# Designing a nanobody against MAK31

A lysine in a loop just ahead of a helix marks this site on MAK31, a subunit of the N-terminal acetyltransferase C complex from Kluyveromyces. Beside it lie strands that mix nonpolar and charged side chains. The structures here are models, and every verdict on binding is computed from them rather than measured.

Target sequence: MNNLSSVKLHDLLGQALYVTLSETRSLTGKLIAIDCKANLLLDEVVENNEGHVRRMGLVSVPFAAVSSVKIKKELVSQIQAMKASIHSQYG

Starting nanobody: QVQLVESGGGLVQAGGSLRLSCAASGRTLSINGMGWFRQAPGKEREIVGAIDLVTDSTYYADSVRGRVTISRDYAQNTVYLQMNSLKPEDTAVYYCAASRRPAPYDYSDPSEYDYWGQGTQVTVSS

Structure prediction before any mutation:
Amino acid sequence: MNNLSSVKLHDLLGQALYVTLSETRSLTGKLIAIDCKANLLLDEVVENNEGHVRRMGLVSVPFAAVSSVKIKKELVSQIQAMKASIHSQYG
Amino acid sequence: QVQLVESGGGLVQAGGSLRLSCAASGRTLSINGMGWFRQAPGKEREIVGAIDLVTDSTYYADSVRGRVTISRDYAQNTVYLQMNSLKPEDTAVYYCAASRRPAPYDYSDPSEYDYWGQGTQVTVSS
Repeated sequence: MNNLSSVKLHDLLGQALYVTLSETRSLTGKLIAIDCKANLLLDEVVENNEGHVRRMGLVSVPFAAVSSVKIKKELVSQIQAMKASIHSQYG
Repeated sequence: QVQLVESGGGLVQAGGSLRLSCAASGRTLSINGMGWFRQAPGKEREIVGAIDLVTDSTYYADSVRGRVTISRDYAQNTVYLQMNSLKPEDTAVYYCAASRRPAPYDYSDPSEYDYWGQGTQVTVSS
């Protein structure tokens, strides 16, 4: 199991995120920006709301609205390996 | 800049099983969805099933539901199509496809996919 505590929000810039807002509502999109309050700007967004799928394009998601974020497992491994390499280089 | 290579096709008797593989190489972190399509002679290319690589959610066409399973090997960037209870009407060239979008608006629409493999022949004899 990769240790997700070492993955920071800025590591996810440019990456596809699956974001849950509630038990019945989720967004999938590419993280293109984060503001100083950790609100997420997602592009190419597809919303699933109670099984109804729609394309929304560009969406700003308030951090307070986020229930969970999922990313590809391959991405977690890559980020963790990169951070370990940097620490080893300086440590 | 992703290359997809299918393998595992061949001749099988009706009622048999095959497992197809799709190995991805190149900029594989840019891929967020994958699908399997098939095309029989004289017919249009049709979806078999798809997987969202972010959520691992799967979709299967009604014509194959219950007989096929999509799975993946994260370490090898490989997606599999397990086909069971094969019928002569399953005879087709099977194509792997990949998308930069993990949740295509329509999994069955070939235009949602950015990269395609060369195809592998599956022939089911009666």

Numbering runs sequentially along each chain, without an antibody scheme. At the start, the binder's Leu29 and Ile31 in CDR1 make backbone hydrogen bonds to that lysine, target Lys72. Val54 in CDR2 rests on target Tyr18 and Ile71, while Tyr105 in CDR3 lies along target Val53, Arg54 and Arg55. Each design is made from, and compared with, the best so far, called the incumbent.

## Design 1

Aspartate in place of Leu29, with alanine in place of Glu112 in CDR3, is predicted to diminish binding sharply. No reliable pose emerges. The leucine lay against target Gln78 and the glutamate formed a salt bridge with target Arg55, so either burying a charge or losing that pairing could be responsible.

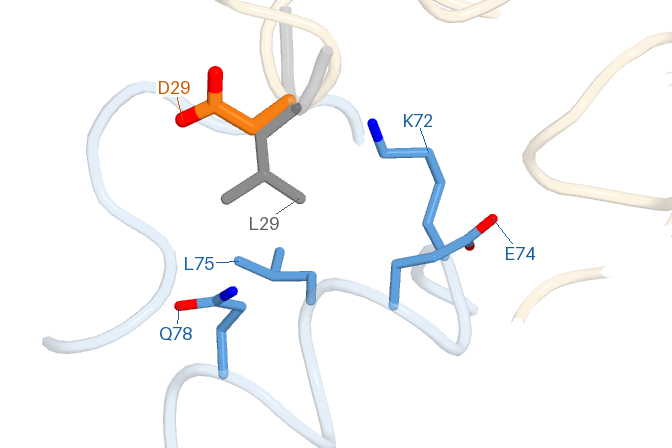
Aspartate in place of Leu29, overlaid on the earlier pose near target Lys72, Glu74, Leu75 and Gln78, with the old side chain gray, the new one orange and target residues blue. Throughout, dashed lines are the polar contacts of just the one model drawn; the discussion ignores those that don't recur across predictions.

## Design 2

With leucine in place of Ile31, the nanobody is expected to be a weaker binder. The backbone bond to target Lys72 survives, and binder Leu53 and Asp56 pick up target Lys72 and Lys73, respectively. However, binder Pro102 leaves target Thr28, and Tyr105 leaves target Val53 and Arg55. The altered branching may shift how the whole binder sits, at the expense of CDR3.

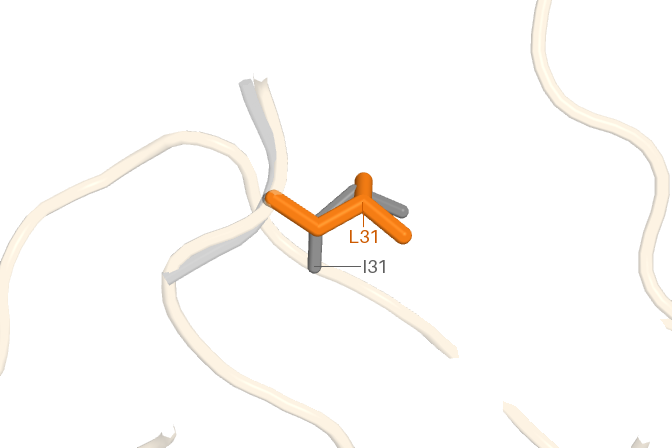
Leucine in place of Ile31, with no target residue near enough to show.

## Design 3

Tyrosine in place of Leu29 is predicted to be very harmful. The model cannot place the binder with confidence. Leucine had fitted against Gln78 on the target's helix while bonding through its backbone to Lys72, and a large, rigid ring plausibly does not fit that space.

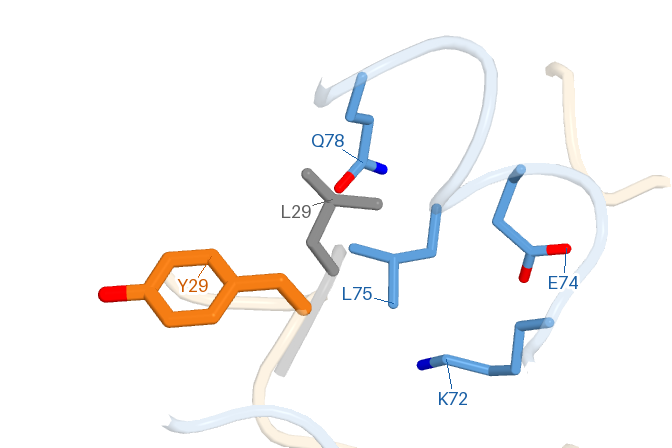
Tyrosine in place of Leu29, near target Lys72, Glu74, Leu75 and Gln78.

## Design 4

Threonine in place of Val54 and isoleucine in place of Tyr105 together give what is expected to be a far weaker binder, with no dependable pose. Threonine brings a hydroxyl to where valine touched target Tyr18 and Ile71. Isoleucine lacks the flat ring that covered target Val53 through Arg55. Their effects cannot be separated.

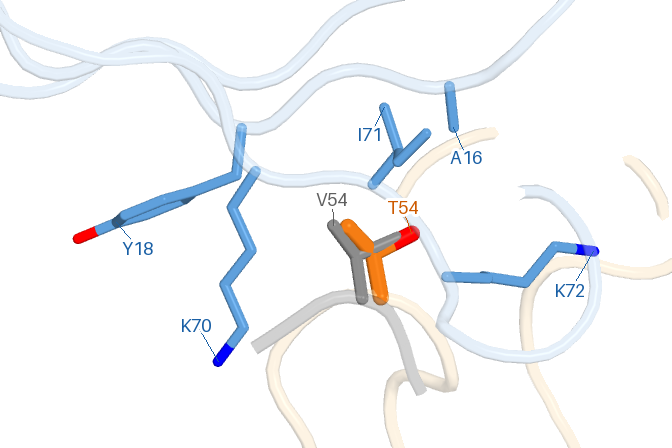
Threonine in place of Val54, near target Ala16, Tyr18, Lys70, Ile71 and Lys72.

## Design 5

Asparagine in place of Ser30 in CDR1 is predicted to boost binding, and this design becomes the incumbent. Serine only grazed target Lys72, and asparagine has no lasting contact, so the benefit is probably indirect. Elsewhere, binder Leu53 meets target Lys72, Asp56 forms a salt bridge with target Lys73, and Pro102 reaches target Glu44. The Leu53 and Asp56 contacts also appear in design 2, but there CDR3 gives up packing.

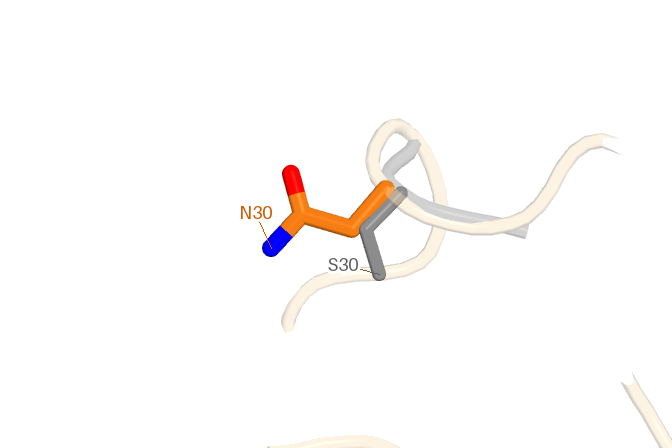
Asparagine in place of Ser30, with no target residue within drawing range.

## Design 6

Asparagine in place of Tyr105 is predicted to be harmful. Of the stretch that tyrosine covered, target Val53 through Arg55, the shorter side chain keeps only Arg55, which suggests that reach matters here. Binder Thr28 gains a backbone bond to target Lys72, but Leu53 loses that lysine and Pro102 slips off target Gly29 and Glu44.

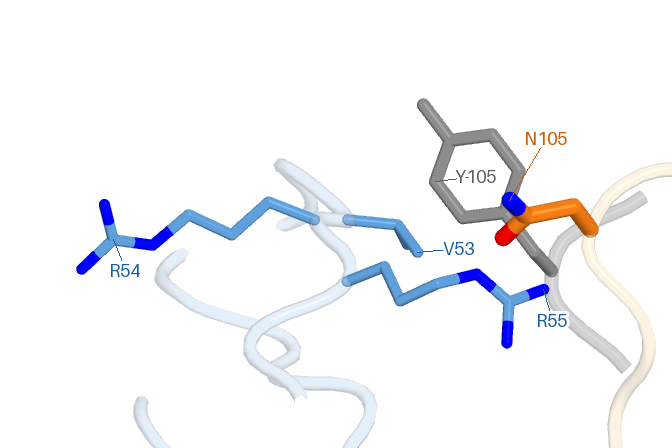
Asparagine in place of Tyr105, beside target Val53, Arg54 and Arg55.

## Design 7

Combining glutamine in place of Asn32 in CDR1 with phenylalanine in place of Ala103 in CDR3 is predicted to diminish binding greatly. The complex has no convincing arrangement. Asparagine brushed target Ala16 and Lys72, and alanine sat against target Thr28 and Val46. Both replacements are bigger, so crowding at either spot is plausible.

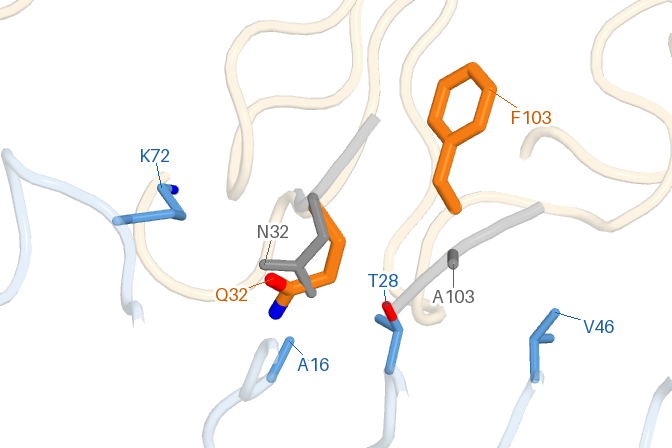
Glutamine in place of Asn32 and phenylalanine in place of Ala103, with target Ala16, Thr28, Val46 and Lys72.

## Design 8

The nanobody with glutamate in place of Pro102 and asparagine in place of Tyr105 is expected to be a much weaker binder. Its pose is uncertain, whereas Asn105 alone still docks in design 6, which implicates the glutamate. Proline lay on target Thr28, Gly29, Lys30 and Glu44. Replacing it probably loosens CDR3 and brings a negative charge toward Glu44.

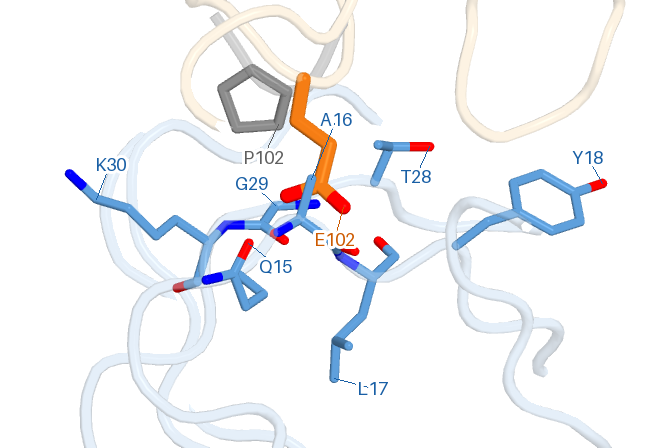
Glutamate in place of Pro102, overlaid on the earlier pose near target Ala16, Thr28, Gly29 and Lys30.

## Design 9

Arginine in place of Tyr105 is predicted to diminish binding. The ring's packing along target Val53 through Arg55 gives way to a positive charge close to Arg55, although binder Leu29 gains target Leu75. In this pose, arginine seems to suffer repulsion without finding a useful fit.

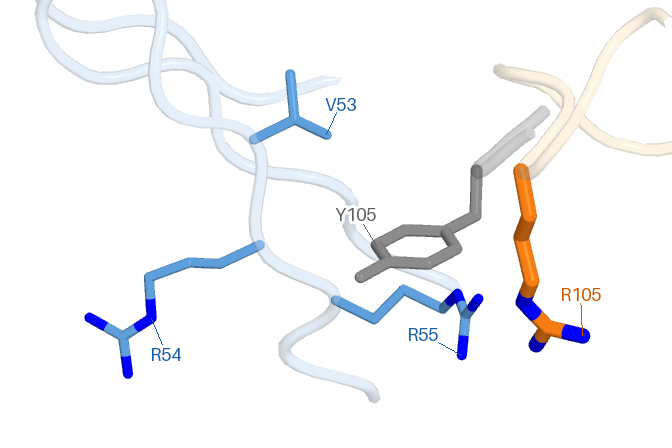
Arginine in place of Tyr105, beside target Val53, Arg54 and Arg55.

## Design 10

Valine in place of Pro104 and glutamate in place of Pro110, both in CDR3, are predicted to be helpful as a pair, and both pass into the new incumbent. Neither position holds a stable target contact before or after. Binder Tyr105 now extends to target Val46, while Leu53 releases target Lys72. Removing the prolines may let the loop settle differently, though neither swap can take the credit alone.

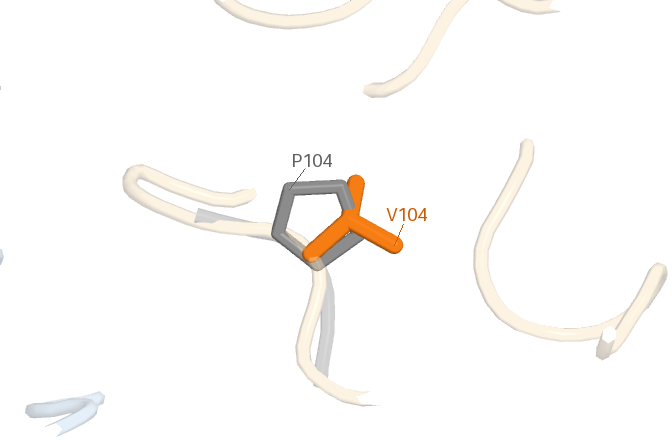
Valine in place of Pro104, with no target residue close enough to appear.

## Design 11

Serine in place of Gly33 in CDR1, together with arginine in place of Tyr105, is predicted to be harmless, with no clear gain, so the incumbent stays. Position 33 has no regular target contact either way. Arginine gives up target Val46 and Arg54 but lies against Val53 and Arg55 and hydrogen bonds to the Val53 backbone, perhaps an even trade. Binder Asn32 loses its hydrogen bond to target Lys72.

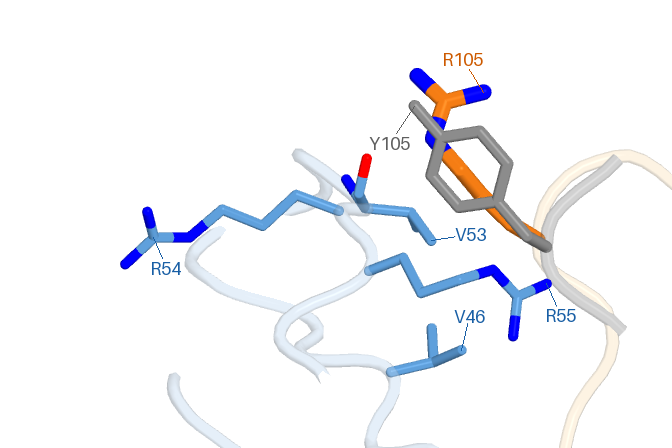
Arginine in place of Tyr105, with target Val46, Val53, Arg54 and Arg55.

## Design 12

Proline in place of Ile31, paired with phenylalanine in place of Tyr105, is predicted to be severely harmful. No trustworthy pose results. Proline restricts the backbone and has no amide hydrogen, which could disrupt the bond from position 31 to target Lys72. Phenylalanine removes only a hydroxyl from the ring lying over target Val46 and Val53 through Arg55, but it is not tested alone.

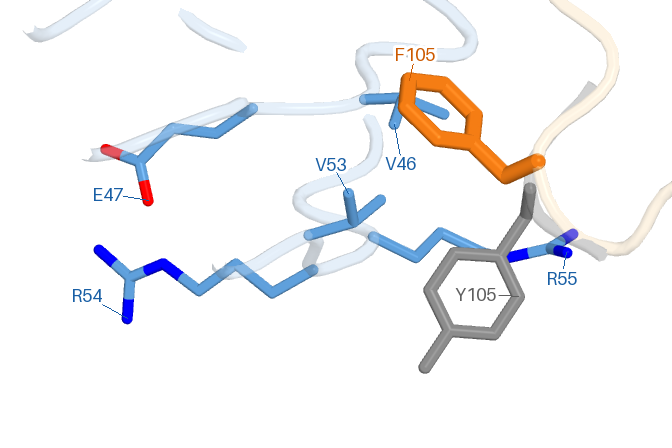
Phenylalanine in place of Tyr105, overlaid on the earlier pose near target Val46 and Val53 through Arg55.

## Design 13

Arginine in place of Ile31, with phenylalanine in place of Tyr105, is expected to make a far weaker binder. Again the docking is unresolved. A long, positive side chain may be unwelcome where the backbone meets target Lys72. Because this design shares Phe105 with the previous one, the missing hydroxyl also remains a possible cause.

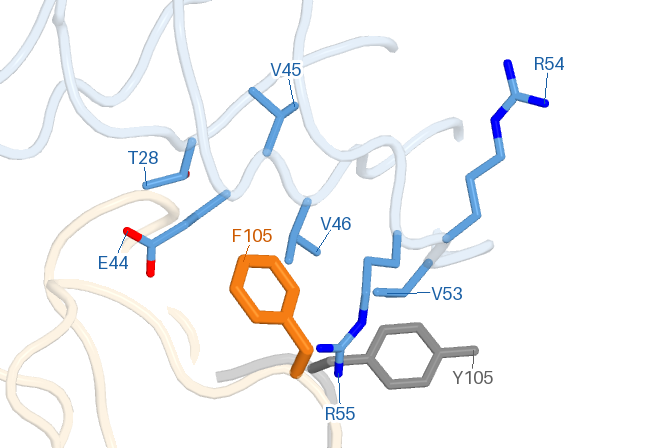
Phenylalanine in place of Tyr105, superimposed on the earlier pose near target Glu44, Val46, Val53 and Arg55.

## Design 14

Isoleucine in place of Leu29 and tryptophan in place of Tyr105 are predicted to diminish binding substantially. Isoleucine keeps the backbone bond to target Lys72 and the contact with Gln78, exchanging Glu74 for Leu75. Tryptophan retains only target Arg55, losing Val46, Val53 and Arg54, and binder Val54 comes off target Ile71. The lost packing suggests a poor fit for the larger ring, though isoleucine may contribute.

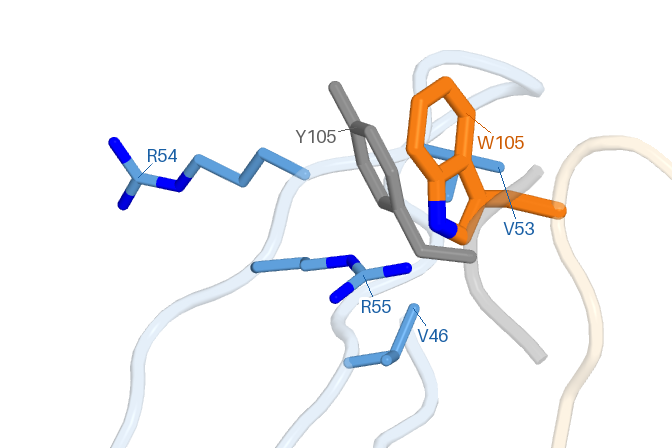
Tryptophan in place of Tyr105, with target Val46, Val53, Arg54 and Arg55.

## Design 15

With tryptophan in place of Leu29 and aspartate in place of Tyr105, the design is expected to be a much weaker binder. The model finds no firm placement. Tryptophan may be too bulky for leucine's space beside target Glu74 and Gln78, as tyrosine seems to be. Aspartate complements the charge of target Arg54 and Arg55 but is probably too short to cover tyrosine's patch.

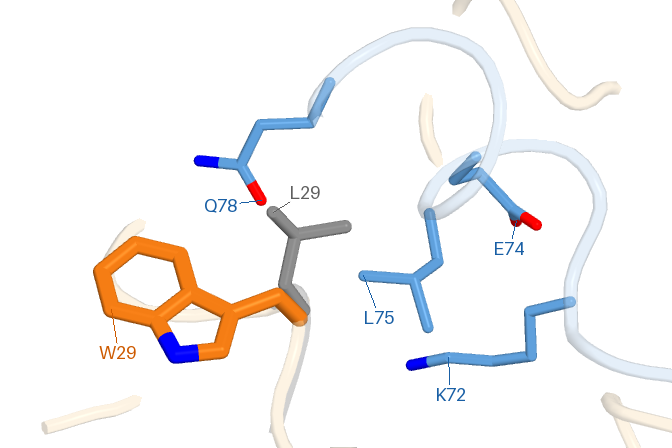
Tryptophan in place of Leu29, overlaid on the earlier pose near target Lys72, Glu74, Leu75 and Gln78.

## Design 16

Arginine in place of Asn32, alongside phenylalanine in place of Leu53 in CDR2, is predicted to be strongly harmful, leaving no credible pose. Asparagine hydrogen bonded to target Lys72, and leucine just skimmed it. Both swaps add bulk around that lysine and one adds a like charge, so either could displace the binder.

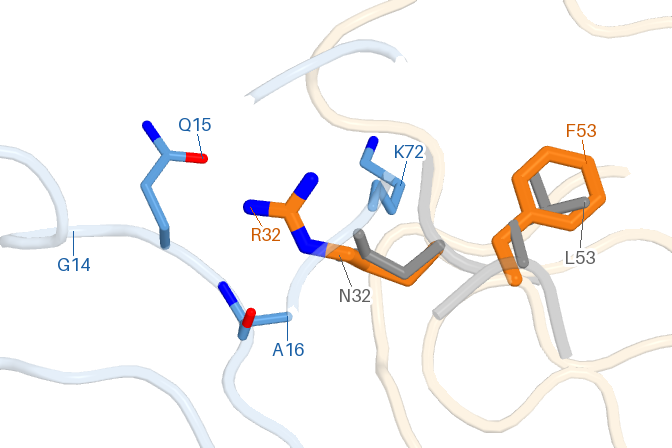
Arginine in place of Asn32 and phenylalanine in place of Leu53, overlaid on the earlier pose near target Gly14, Gln15, Ala16 and Lys72.

## Design 17

Arginine in place of Tyr105, on its own, is predicted to leave binding about unchanged, and the incumbent stands. It lies along target Arg54 and Arg55 but misses Val46 and Val53, and binder Asn32 loses its bond to target Lys72. The contrast with design 9 suggests that the CDR3 swaps from design 10 help accommodate arginine. The likeness to design 11 implies that Ser33 matters little.

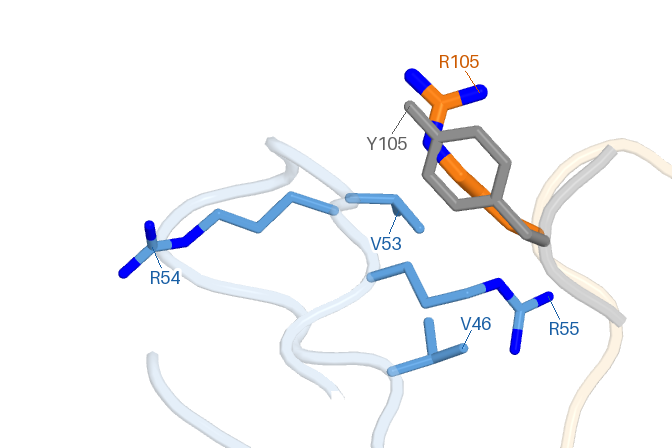
Arginine in place of Tyr105, near target Val46, Val53, Arg54 and Arg55.

## Design 18

Isoleucine in place of Val54, with arginine in place of Tyr105, is expected to give a stronger binder, and both swaps are kept. Valine touched target Ile71 and Lys72, and isoleucine's extra carbon extends that contact to Ala16 and Lys70. Arginine rests on target Arg54 and hydrogen bonds to the backbone of target Val53.

Binder Thr28 gains a backbone bond to target Lys72 as Asn32 loses its own bond there, and Pro102 moves from target Ala16 to target Thr28. Since arginine alone is neutral in design 17, the gain probably comes from Ile54 filling more space, possibly in concert with Arg105.

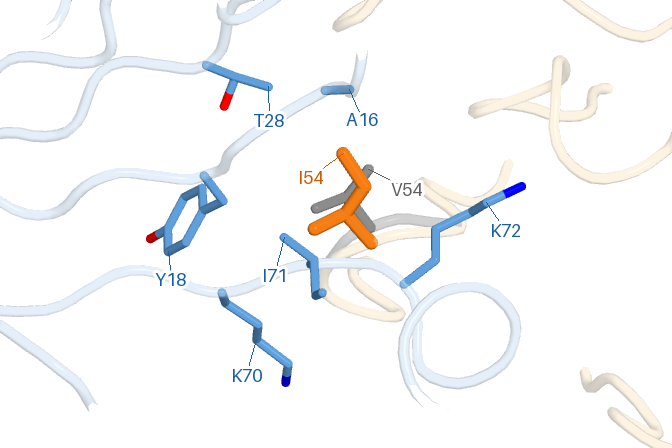
Isoleucine in place of Val54, with target Ala16, Tyr18, Lys70, Ile71 and Lys72.

## The resulting nanobody

Design 18 is the best overall, carrying Asn30, Ile54, Val104, Arg105 and Glu110. Its interface is modeled with confidence, and it is expected to be a far stronger binder than the starting nanobody.

Final sequence: QVQLVESGGGLVQAGGSLRLSCAASGRTLNINGMGWFRQAPGKEREIVGAIDLITDSTYYADSVRGRVTISRDYAQNTVYLQMNSLKPEDTAVYYCAASRRPAVRDYSDESEYDYWGQGTQVTVSS

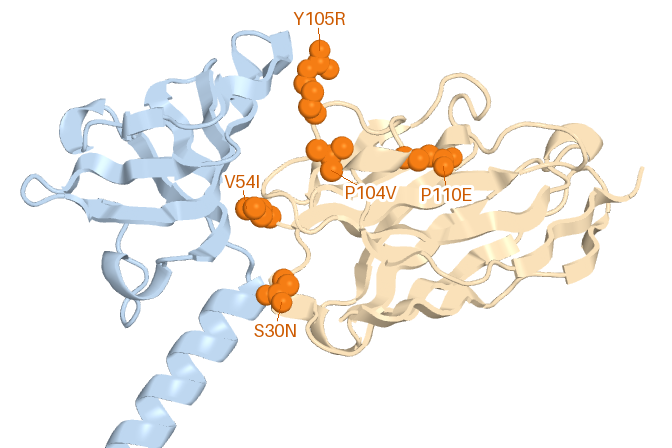
The final complex, with the target pale blue, the binder pale orange and side chains that differ from the start as orange spheres.

## What the target wants

The predictions favor a CDR1 that makes backbone bonds to target Lys72 from positions 28, 29 and 31, with leucine at 29 against the helix and isoleucine at 31. In CDR2, they favor a nonpolar isoleucine at 54, reaching target Ala16 and Lys70 through Lys72, while Thr55 rests on target Tyr18. Framework Arg72 forms a salt bridge with target Glu74, and framework Tyr74 lies against target Lys73 and Glu74, though neither is varied here.

In CDR3, the favored designs keep compact Pro102 and Ala103 on the target's strands, and Glu112 paired with target Arg55. Position 105 appears to need reach along target Val53 and Arg54, supplied by tyrosine or, with Val104 and Glu110 present, by arginine. Those two residues and Asn30 show that positions without direct contact can also improve predicted binding.

The predictions argue against tyrosine at 29, leucine at 31 and asparagine at 105, each tested alone. Paired swaps give less certain warnings against added bulk or positive charge around target Lys72, an acid at binder position 102 and a large ring at 103.